# Fitting a minibinder to a BaeB hydrolase

The target is BaeB from Spirochaetota, a putative zinc-dependent hydrolase of polyketide biosynthesis. The binding site spans strands near its N-terminus and neighbouring loops, faced by an 80-residue helical binder. All structures and binding outcomes here are computed, not measured.

Target sequence: MKIYHHYSVYGFSNIYIIVNESLKRAIIVDPAELTATMIERIEQNNLDLCGILITHDHIHHVKGLSTIMKIYSPTIHASNAKLLGFQCSKLRDGDVFSEAGFEITAIAVPGHSQDSIVYLMEGNFLFTGDVLHAGVIGKTNSVFNTNALIARIKQKLFCLPESTLVLPGHGPPSTIGTEKSANISFQEGFAERIRPNYDFFV

Starting binder: MSKVKKFFQNQKDNGEFDSLYPFARQSMAVFLVARENGDELKAELYYNILESMYEVLEDSDNEFGRKIYEELKEFLEKHQ

A model of the two together, with the target as the first chain:
């Protein structure tokens, strides 16, 4: 397995290309765009782009989907049955499937968006989108929903091995262990403390 | 008054780059540790992260973006 990173200039979002070297197959996670560098990686390595994983449908994570579908014919895996006019392989919480020769578990973690899915690949690689990223969690619309998201992350993600690599939609990779010990979102009273910050510039 | 307004404008203009600089610095450190430990998957991942940042910052007009770009350039040239 090789994991390649591409950085989108639009919103500074992370794009991952996961390669099965023995099968010559690839997956794209959160295709914010399709760049020339991404095309070169696929074509020069003679890769079959078999799948796309969508963590959620916010524009900065799906903006490149139309371009990819004009050139390639991957299966689109998502919580939604349809995205941008394309049919998806719809996923539910706890679904286990194979793509490009990798075993993938879909973990539904709604709160940032209703359609938020986290993907656990090969038991070791966790694609979290904007649910959990580098010392923060996904924004919600209330203290109650922030606390609910915190509880879901603790229940569904913090049970994973502490060495599990977290590959977020924004910011640097981390581990489950680092997020448990260092992410301030999991300190008591966090949701109540952050609400006034949105009026900081008024 | 103008100093206070300039401070808040600089904070707004730098907001996207404030998280990018720690990201770049952390990625450099993890890359070096991964290379030293022979963790090929991590070393390649973090090197690609640094290359991706370098590419998108090449044309940055923002002062902090240019600073990050020059640090990335020096690092990537040193550690090919």
């Amino acid at each position: 397995m090789k994991i390649y990173h591409h950085y989108s200039v639009y919103g500074f979002s992370n794009i991952y290309i996961i390669v099965n070297e023995s099968l010559k197959r690839a997956i794209i996670v959160d295709p914010a765009e399709l760049t020339a560098t991404m095309i070169e990686r696929i074509e020069q390595n003679n890769l079959d782009l078999c799948g796309i994983l969508i963590t959620h449908d916010h524009i900065h994570h799906v903006k490149g989907l139309s371009t990819i579908m004009k050139i390639y014919s991957p299966t689109i895996h998502a919580s939604n049955a349809k995205l941008l006019g394309f049919q998806c392989s719809k996923l539910r919480d706890g679904d286990v499937f194979s793509e490009a020769g990798f075993e993938i578990t879909a973990i539904a973690v709604p709160g940032h968006s209703q359609d938020s899915i986290v993907y656990l690949m090969e038991g070791n690689f966790l694609f979290t989108g904007d649910v959990l990223h580098a010392g923060v969690i996904g924004k919600t619309n209330s203290v109650f929903n922030t606390n609910a998201l915190i509880a879901r992350i603790k229940q569904k993600l913090f049970c994973l091995p502490e060495s599990t690599l977290v590959l977020p939609g924004h910011g640097p990779p981390s581990t489950i262990g680092t997020e448990k010990s260092a992410n301030i979102s999991f300190q008591e009273g966090f949701a109540e403390r952050i609400r006034p910050n949105y009026d900081f510039f008024v | 008054m103008s100093k206070v307004k300039k401070f808040f404008q600089n904070q707004k203009d730098n907001g996207e780059f404030d998280s990018l600089y720690p990201f770049a610095r952390q990625s450099m450190a993890v890359f070096l540790v991964a290379r030293e430990n022979g963790d090929e998957l991590k070393a390649e991942l973090y090197y690609n992260i640094l290359e991706s940042m370098y590419e998108v910052l090449e044309d940055s007009d923002n002062e902090f973006g240019r600073k990050i770009y020059e640090e990335l350039k020096e690092f990537l040239e040193k550690h090919q």

Each variant mutates the running best binder and is compared with it.

## 1. What does p.Met53Phe do?

Binder Met53, in helix 3, rests against target Tyr7. With phenylalanine there, predicted binding is improved, and this variant becomes the running best. The ring keeps Tyr7 and also reaches target His5, probably because a broad, flat side chain suits these aromatic neighbours.

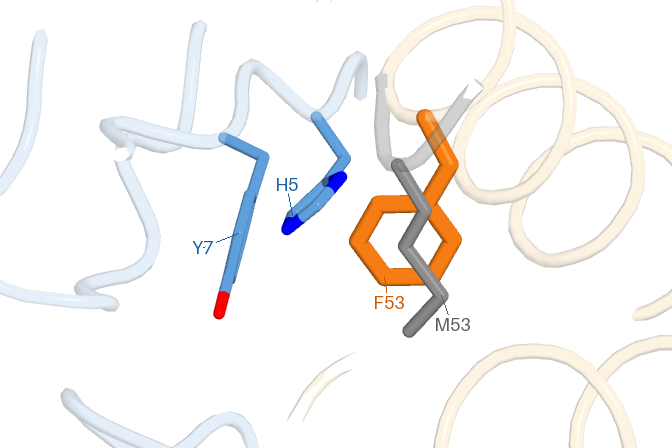
Binder p.Met53Phe beside target His5 and Tyr7, with the old side chain gray, the new one orange and target residues blue. The close-ups each come from a single predicted structure, whose polar contacts are dashed; a bond that most other predictions lack is treated as absent in the text.

## 2. How does p.Lys12Glu/p.Lys42Arg/p.Leu45Phe fare?

In helix 3, binder Leu45 touches target Ile3, while neither lysine has a steady contact. The modelled interface deteriorates sharply, and the mutations are dropped. The binder cannot be placed reliably, so there are no contacts to explain why.

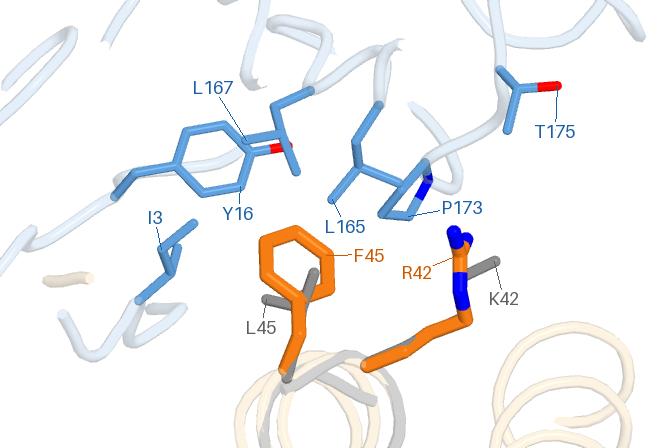
Binder p.Leu45Phe and p.Lys42Arg, overlaid on the earlier pose near target Ile3, Tyr16, Leu165 and Pro173.

## 3. What about p.Gly15Arg/p.Leu41Ile/p.Leu45Phe?

The binder's loop residue Gly15 grazes target Phe12, Leu41 in helix 3 meets target Phe125, and Leu45 meets target Ile3. Predicted binding is reduced, so the running best stands. Phe45 adds target Leu167 and Pro173, but Arg15 and Ile41 hold nothing steadily, and binder Tyr46 loses its hydrogen bond to the Pro173 backbone. The losses may outweigh the gain.

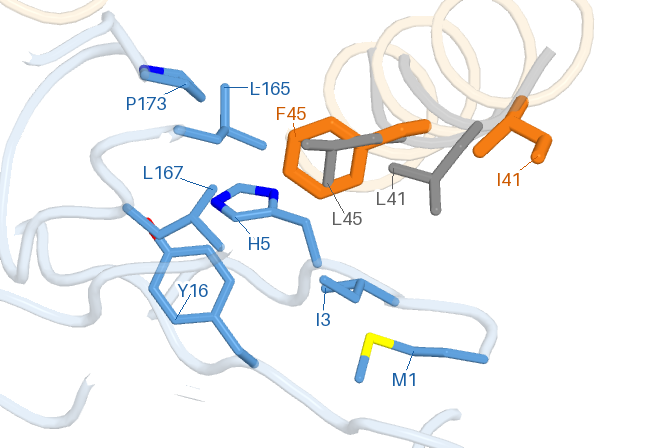
Binder p.Leu45Phe and p.Leu41Ile with target Met1, Ile3, Leu167 and Pro173.

## 4. Where does p.Lys3Glu/p.Leu45Phe/p.Asn48Ser lead?

Binder Lys3, in helix 1, has no lasting contact, and Leu45 touches target Ile3. Binder Asn48 lies against target Tyr4 and hydrogen-bonds to the His5 backbone. The modelled interaction gets stronger, and all three mutations carry forward.

Phe45 now nestles among target Ile3, His5, Tyr16, Leu167 and Pro173. Ser48 preserves the asparagine's contacts, and binder Glu44 forms a salt bridge with target Lys2. Filling that largely hydrophobic patch plausibly helps, but Phe45 also appeared in two weaker variants, so its companions seem to matter.

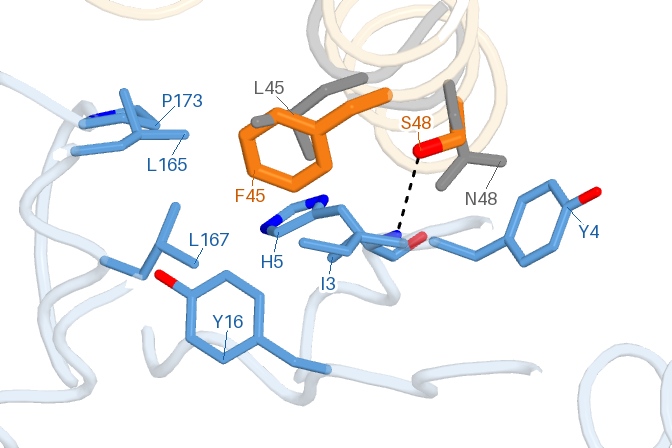
Binder p.Leu45Phe and p.Asn48Ser among target Ile3, Tyr4, His5, Tyr16, Leu167 and Pro173.

## 5. What follows from p.Phe8Gln/p.Lys12Thr/p.Gln26Phe/p.Phe45Val?

Binder Phe8 and Lys12 lack steady contacts, Gln26 in helix 2 leans on target Pro172, and Phe45 fills the patch just described. This variant is predicted to bind far more weakly and is discarded. The pose shifts, Phe26 stays on Pro172, and Val45 retains only target Ile3. Valine is probably too short, though it is not tested alone.

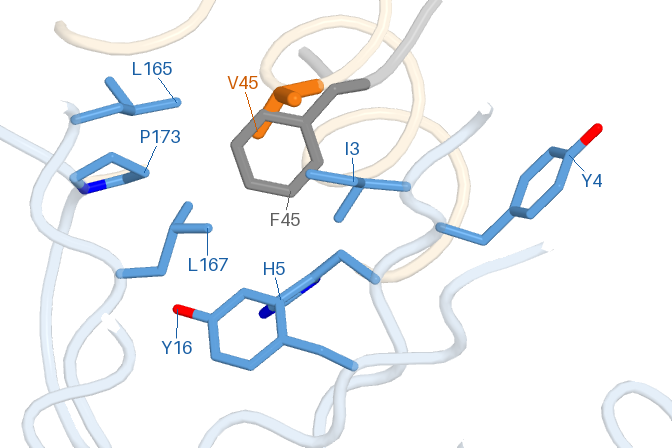
Binder p.Phe45Val facing target Ile3, His5, Tyr16, Leu167 and Pro173.

## 6. What does p.Lys42Arg do alone?

Binder Lys42, in helix 3, has no regular partner on the target. Predicted binding is essentially unchanged, and lysine stays. Arginine only brushes target Ser163 and Leu165, apparently too lightly to matter.

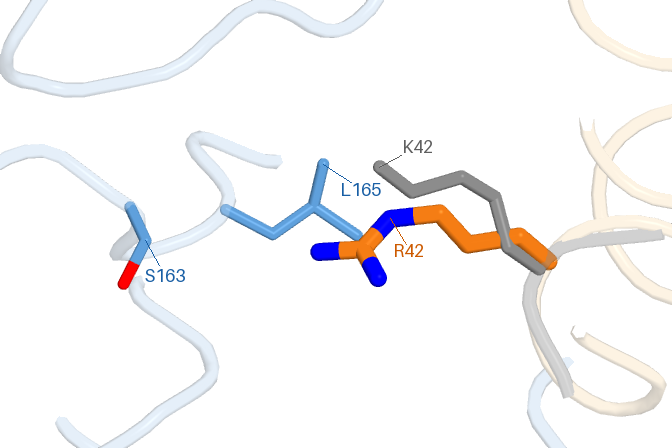
Binder p.Lys42Arg near target Ser163 and Leu165.

## 7. How does p.Tyr46Ile/p.Glu55Leu/p.Val56Leu compare?

Along helix 3, binder Tyr46 touches target Pro173, Glu55 hydrogen-bonds to target Thr37, and Val56 meets target Val9. The modelled interaction gets much weaker, so none is kept. Ile46 adds target Leu165 and Leu56 adds target Tyr7, but Leu55 cannot hydrogen-bond to Thr37, and the salt bridge to target Lys2 disappears. The extra hydrophobic contact may not repay those polar losses.

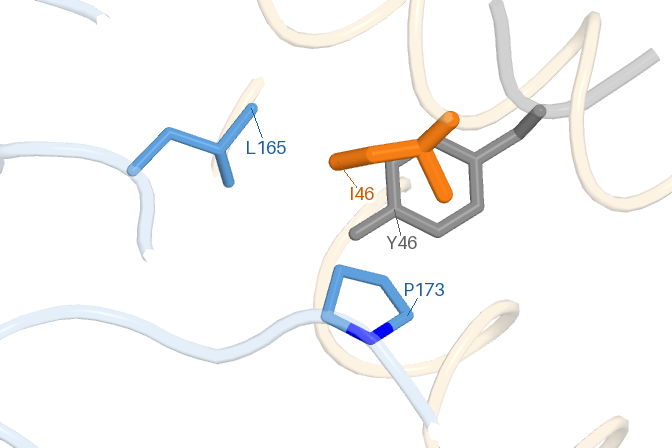
Binder p.Tyr46Ile beside target Leu165 and Pro173.

## 8. What happens with p.Phe23Met/p.Glu55Leu/p.Val56Arg?

Binder Phe23, in helix 2, lies against target Asn14, Gly171, Pro172 and Pro173. Binder Glu55 and Val56 meet target Thr37 and Val9, respectively. Predicted binding is greatly reduced, and the variant is set aside. No dependable pose emerges, so any cause is conjecture, but methionine lacks the flat face that suits proline rings.

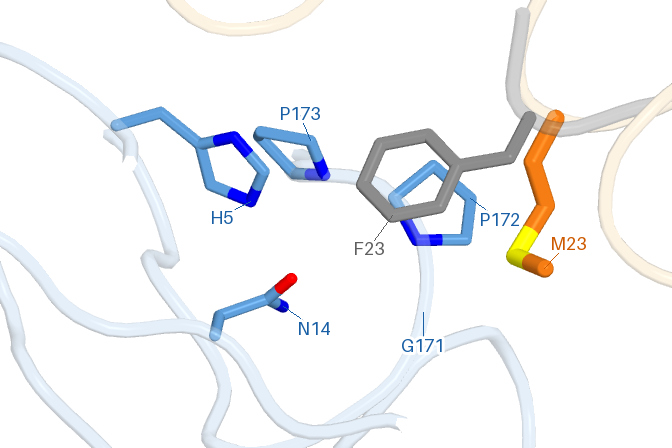
Binder p.Phe23Met, overlaid on the earlier pose near target Asn14, Gly171, Pro172 and Pro173.

## 9. And p.Phe8Tyr/p.Leu20Asn/p.Gln26Ile?

Binder Phe8 makes no steady contact, while helix 2 sets Leu20 against target Tyr7 and Gln26 against target Pro172. The modelled interface deteriorates badly, leaving the running best in place. In a shifted pose, Asn20 hydrogen-bonds to Tyr7, Ile26 leaves Pro172, and binder Leu41 loses target Met1 and Phe125. The new bond seems a poor trade for that packing.

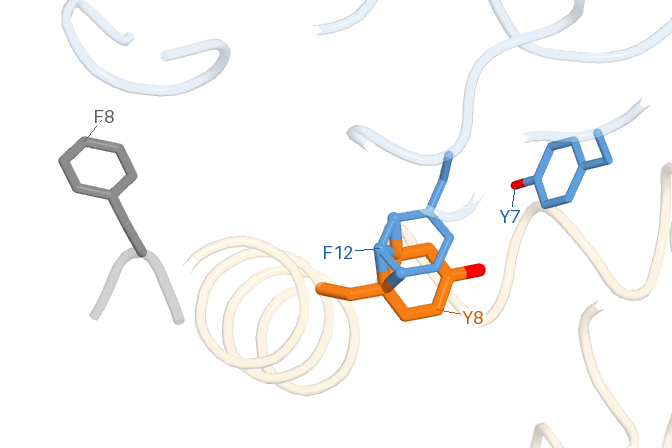
Binder p.Phe8Tyr near target Tyr7 and Phe12, with the old binder overlaid on the new pose.

## 10. What comes of p.Phe7Met/p.Lys12Glu/p.Asp13Gly?

Binder Phe7 sits in helix 1, with Lys12 and Asp13 in the following loop, and none steadily touches the target. The variant is predicted to bind more tightly and becomes the running best. The new residues have no steady contacts in this model either, so the contacts leave the gain unexplained.

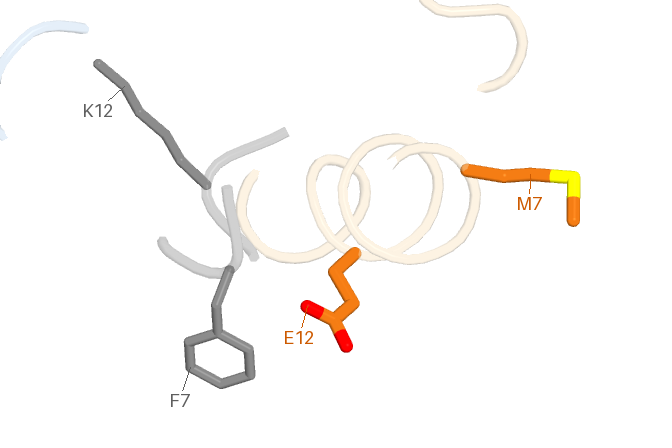
Binder p.Phe7Met and p.Lys12Glu, with the old binder overlaid on the new pose and no target residue close enough to draw.

## 11. How does p.Glu16Pro/p.Phe53Leu/p.Glu55Arg turn out?

Binder Glu16, in helix 2, touches target Phe12. Binder Phe53 spans target His5 and Tyr7, and Glu55 hydrogen-bonds to target Thr37. The modelled interaction gets weaker, and the mutations go no further. Pro16 keeps Phe12, but Leu53 reaches only Tyr7, and Arg55 touches Thr37 without the bond. Either loss could contribute.

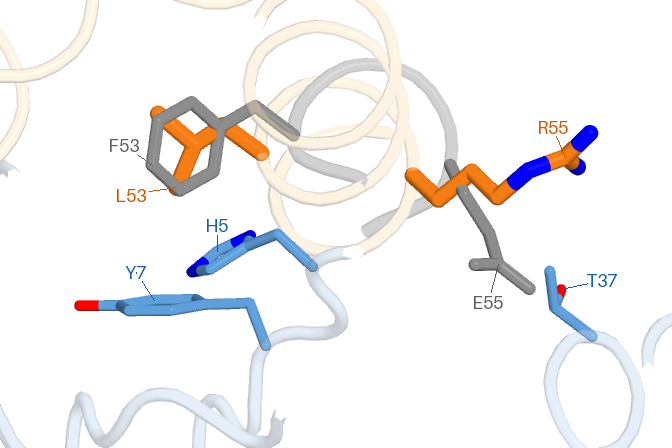
Binder p.Phe53Leu and p.Glu55Arg with target His5, Tyr7 and Thr37.

## 12. What does p.Phe17Leu/p.Leu20Ile/p.Asn37Arg/p.Lys42Arg bring?

Of these binder residues in helices 2 and 3, only Leu20 has a steady partner, target Tyr7. The modelled interface improves, and all four mutations join the running best. Ile20 keeps Tyr7, Arg42 skims target Ser163 and Leu165, and Leu17 and Arg37 hold no lasting contact. Arg42 was neutral alone, hinting that the others matter, but the contacts offer no clear cause.

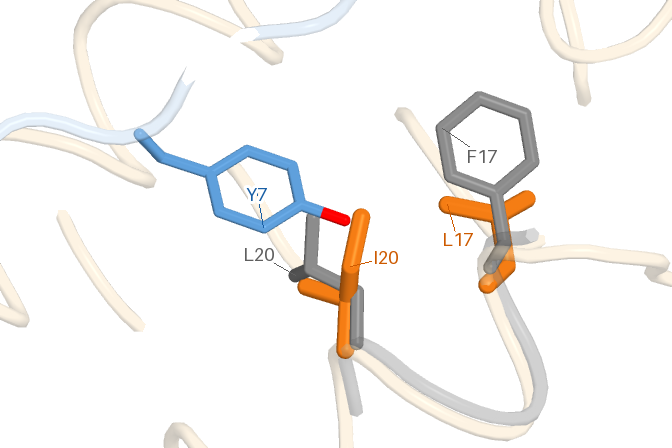
Binder p.Leu20Ile and p.Phe17Leu with target Tyr7.

## 13. What is the effect of p.Glu16Ile/p.Phe45Tyr/p.Ser48Leu?

Binder Glu16 touches target Phe12, Phe45 occupies the patch around target Ile3, and Ser48 hydrogen-bonds to the target's His5 backbone. Predicted binding is steeply reduced, so the variant is dropped. The binder adopts a different pose, with Tyr45 hydrogen-bonding to target Glu179 and the Gly135 backbone. The original site may have no room for the added hydroxyl or the bulkier Leu48.

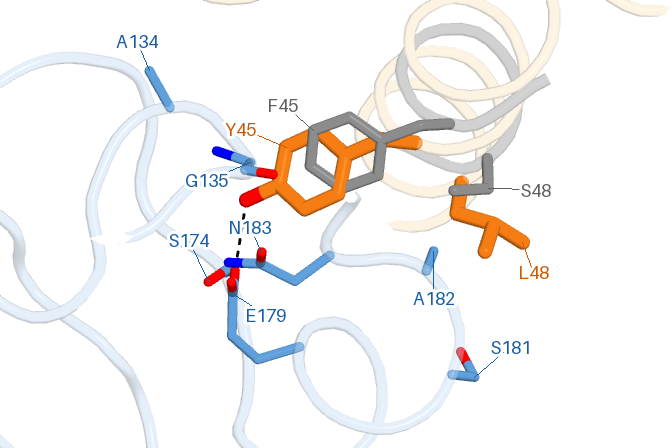
Binder p.Phe45Tyr and p.Ser48Leu near target Gly135, Glu179 and Ala182, with the old binder overlaid on the new pose.

## 14. Where does p.Met7Ile/p.Leu41Ile/p.Tyr54His land?

In the running best, binder Met7 now touches target Val9 and Phe12, Leu41 meets target Met1 and Phe125, and Tyr54 has no steady partner. Predicted binding is about the same, and nothing is adopted. Ile7 keeps both contacts, while Ile41 loses Met1. Gains elsewhere may compensate, including a hydrogen bond from binder Arg42 to the target's Ser163 backbone.

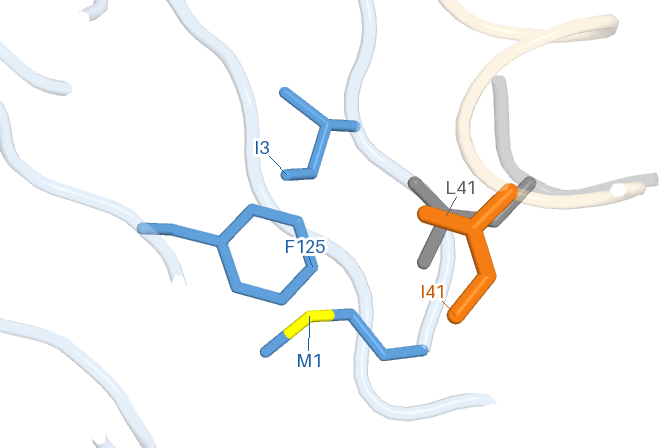
Binder p.Leu41Ile with target Met1, Ile3 and Phe125.

## 15. What does p.Ile20Trp change?

Binder Ile20 rests on target Tyr7. With tryptophan, the design is predicted to bind far more weakly, so isoleucine stays. Trp20 hydrogen-bonds to Tyr7 and spreads onto target Val9 and Phe12, yet binder Phe23 loses target Asn14. The large ring may disturb how helix 2 sits, despite touching more of the target.

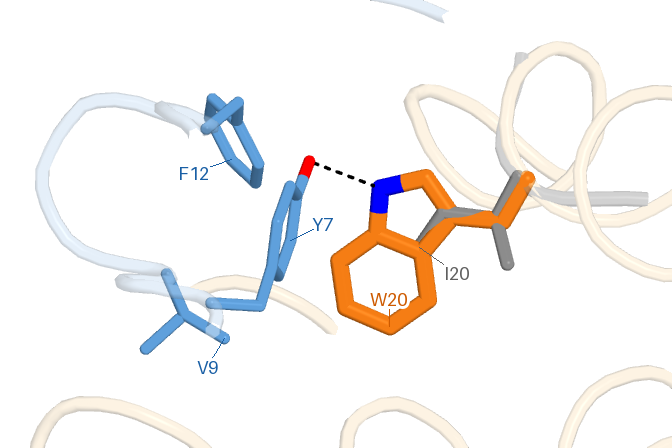
Binder p.Ile20Trp against target Tyr7, Val9 and Phe12.

## What the predictions favor

The overall best is variant 12, which includes the mutations from variants 1, 4 and 10. It has a confidently modelled interface and is predicted to bind far more tightly than the start.

Final binder: MSEVKKMFQNQEGNGELDSIYPFARQSMAVFLVARERGDELRAEFYYSILESFYEVLEDSDNEFGRKIYEELKEFLEKHQ

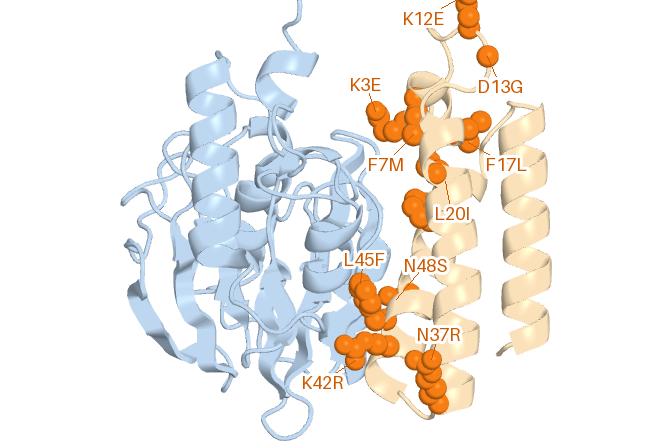
The final complex, with the target pale blue, the binder pale orange and side chains that differ from the start as orange spheres.

The predictions favor phenylalanine at three binder positions: 53 against target Tyr7, 45 in the patch around target Ile3 and Leu167, and 23 against the target's Gly171–Pro173 loop. Only the benefit at 53 is isolated by a single mutation. Binder position 20 seems to need a medium aliphatic side chain beside target Tyr7.

The best design also keeps polar links from binder to target: Glu44 to Lys2, the small Ser48 to the His5 backbone, and Glu55 to Thr37.

The clearest thing to avoid is tryptophan at binder position 20. On the less certain evidence of combined mutations, the predictions also disfavor asparagine there, valine or tyrosine at 45, leucine at 48, and replacing Phe23 or Glu55.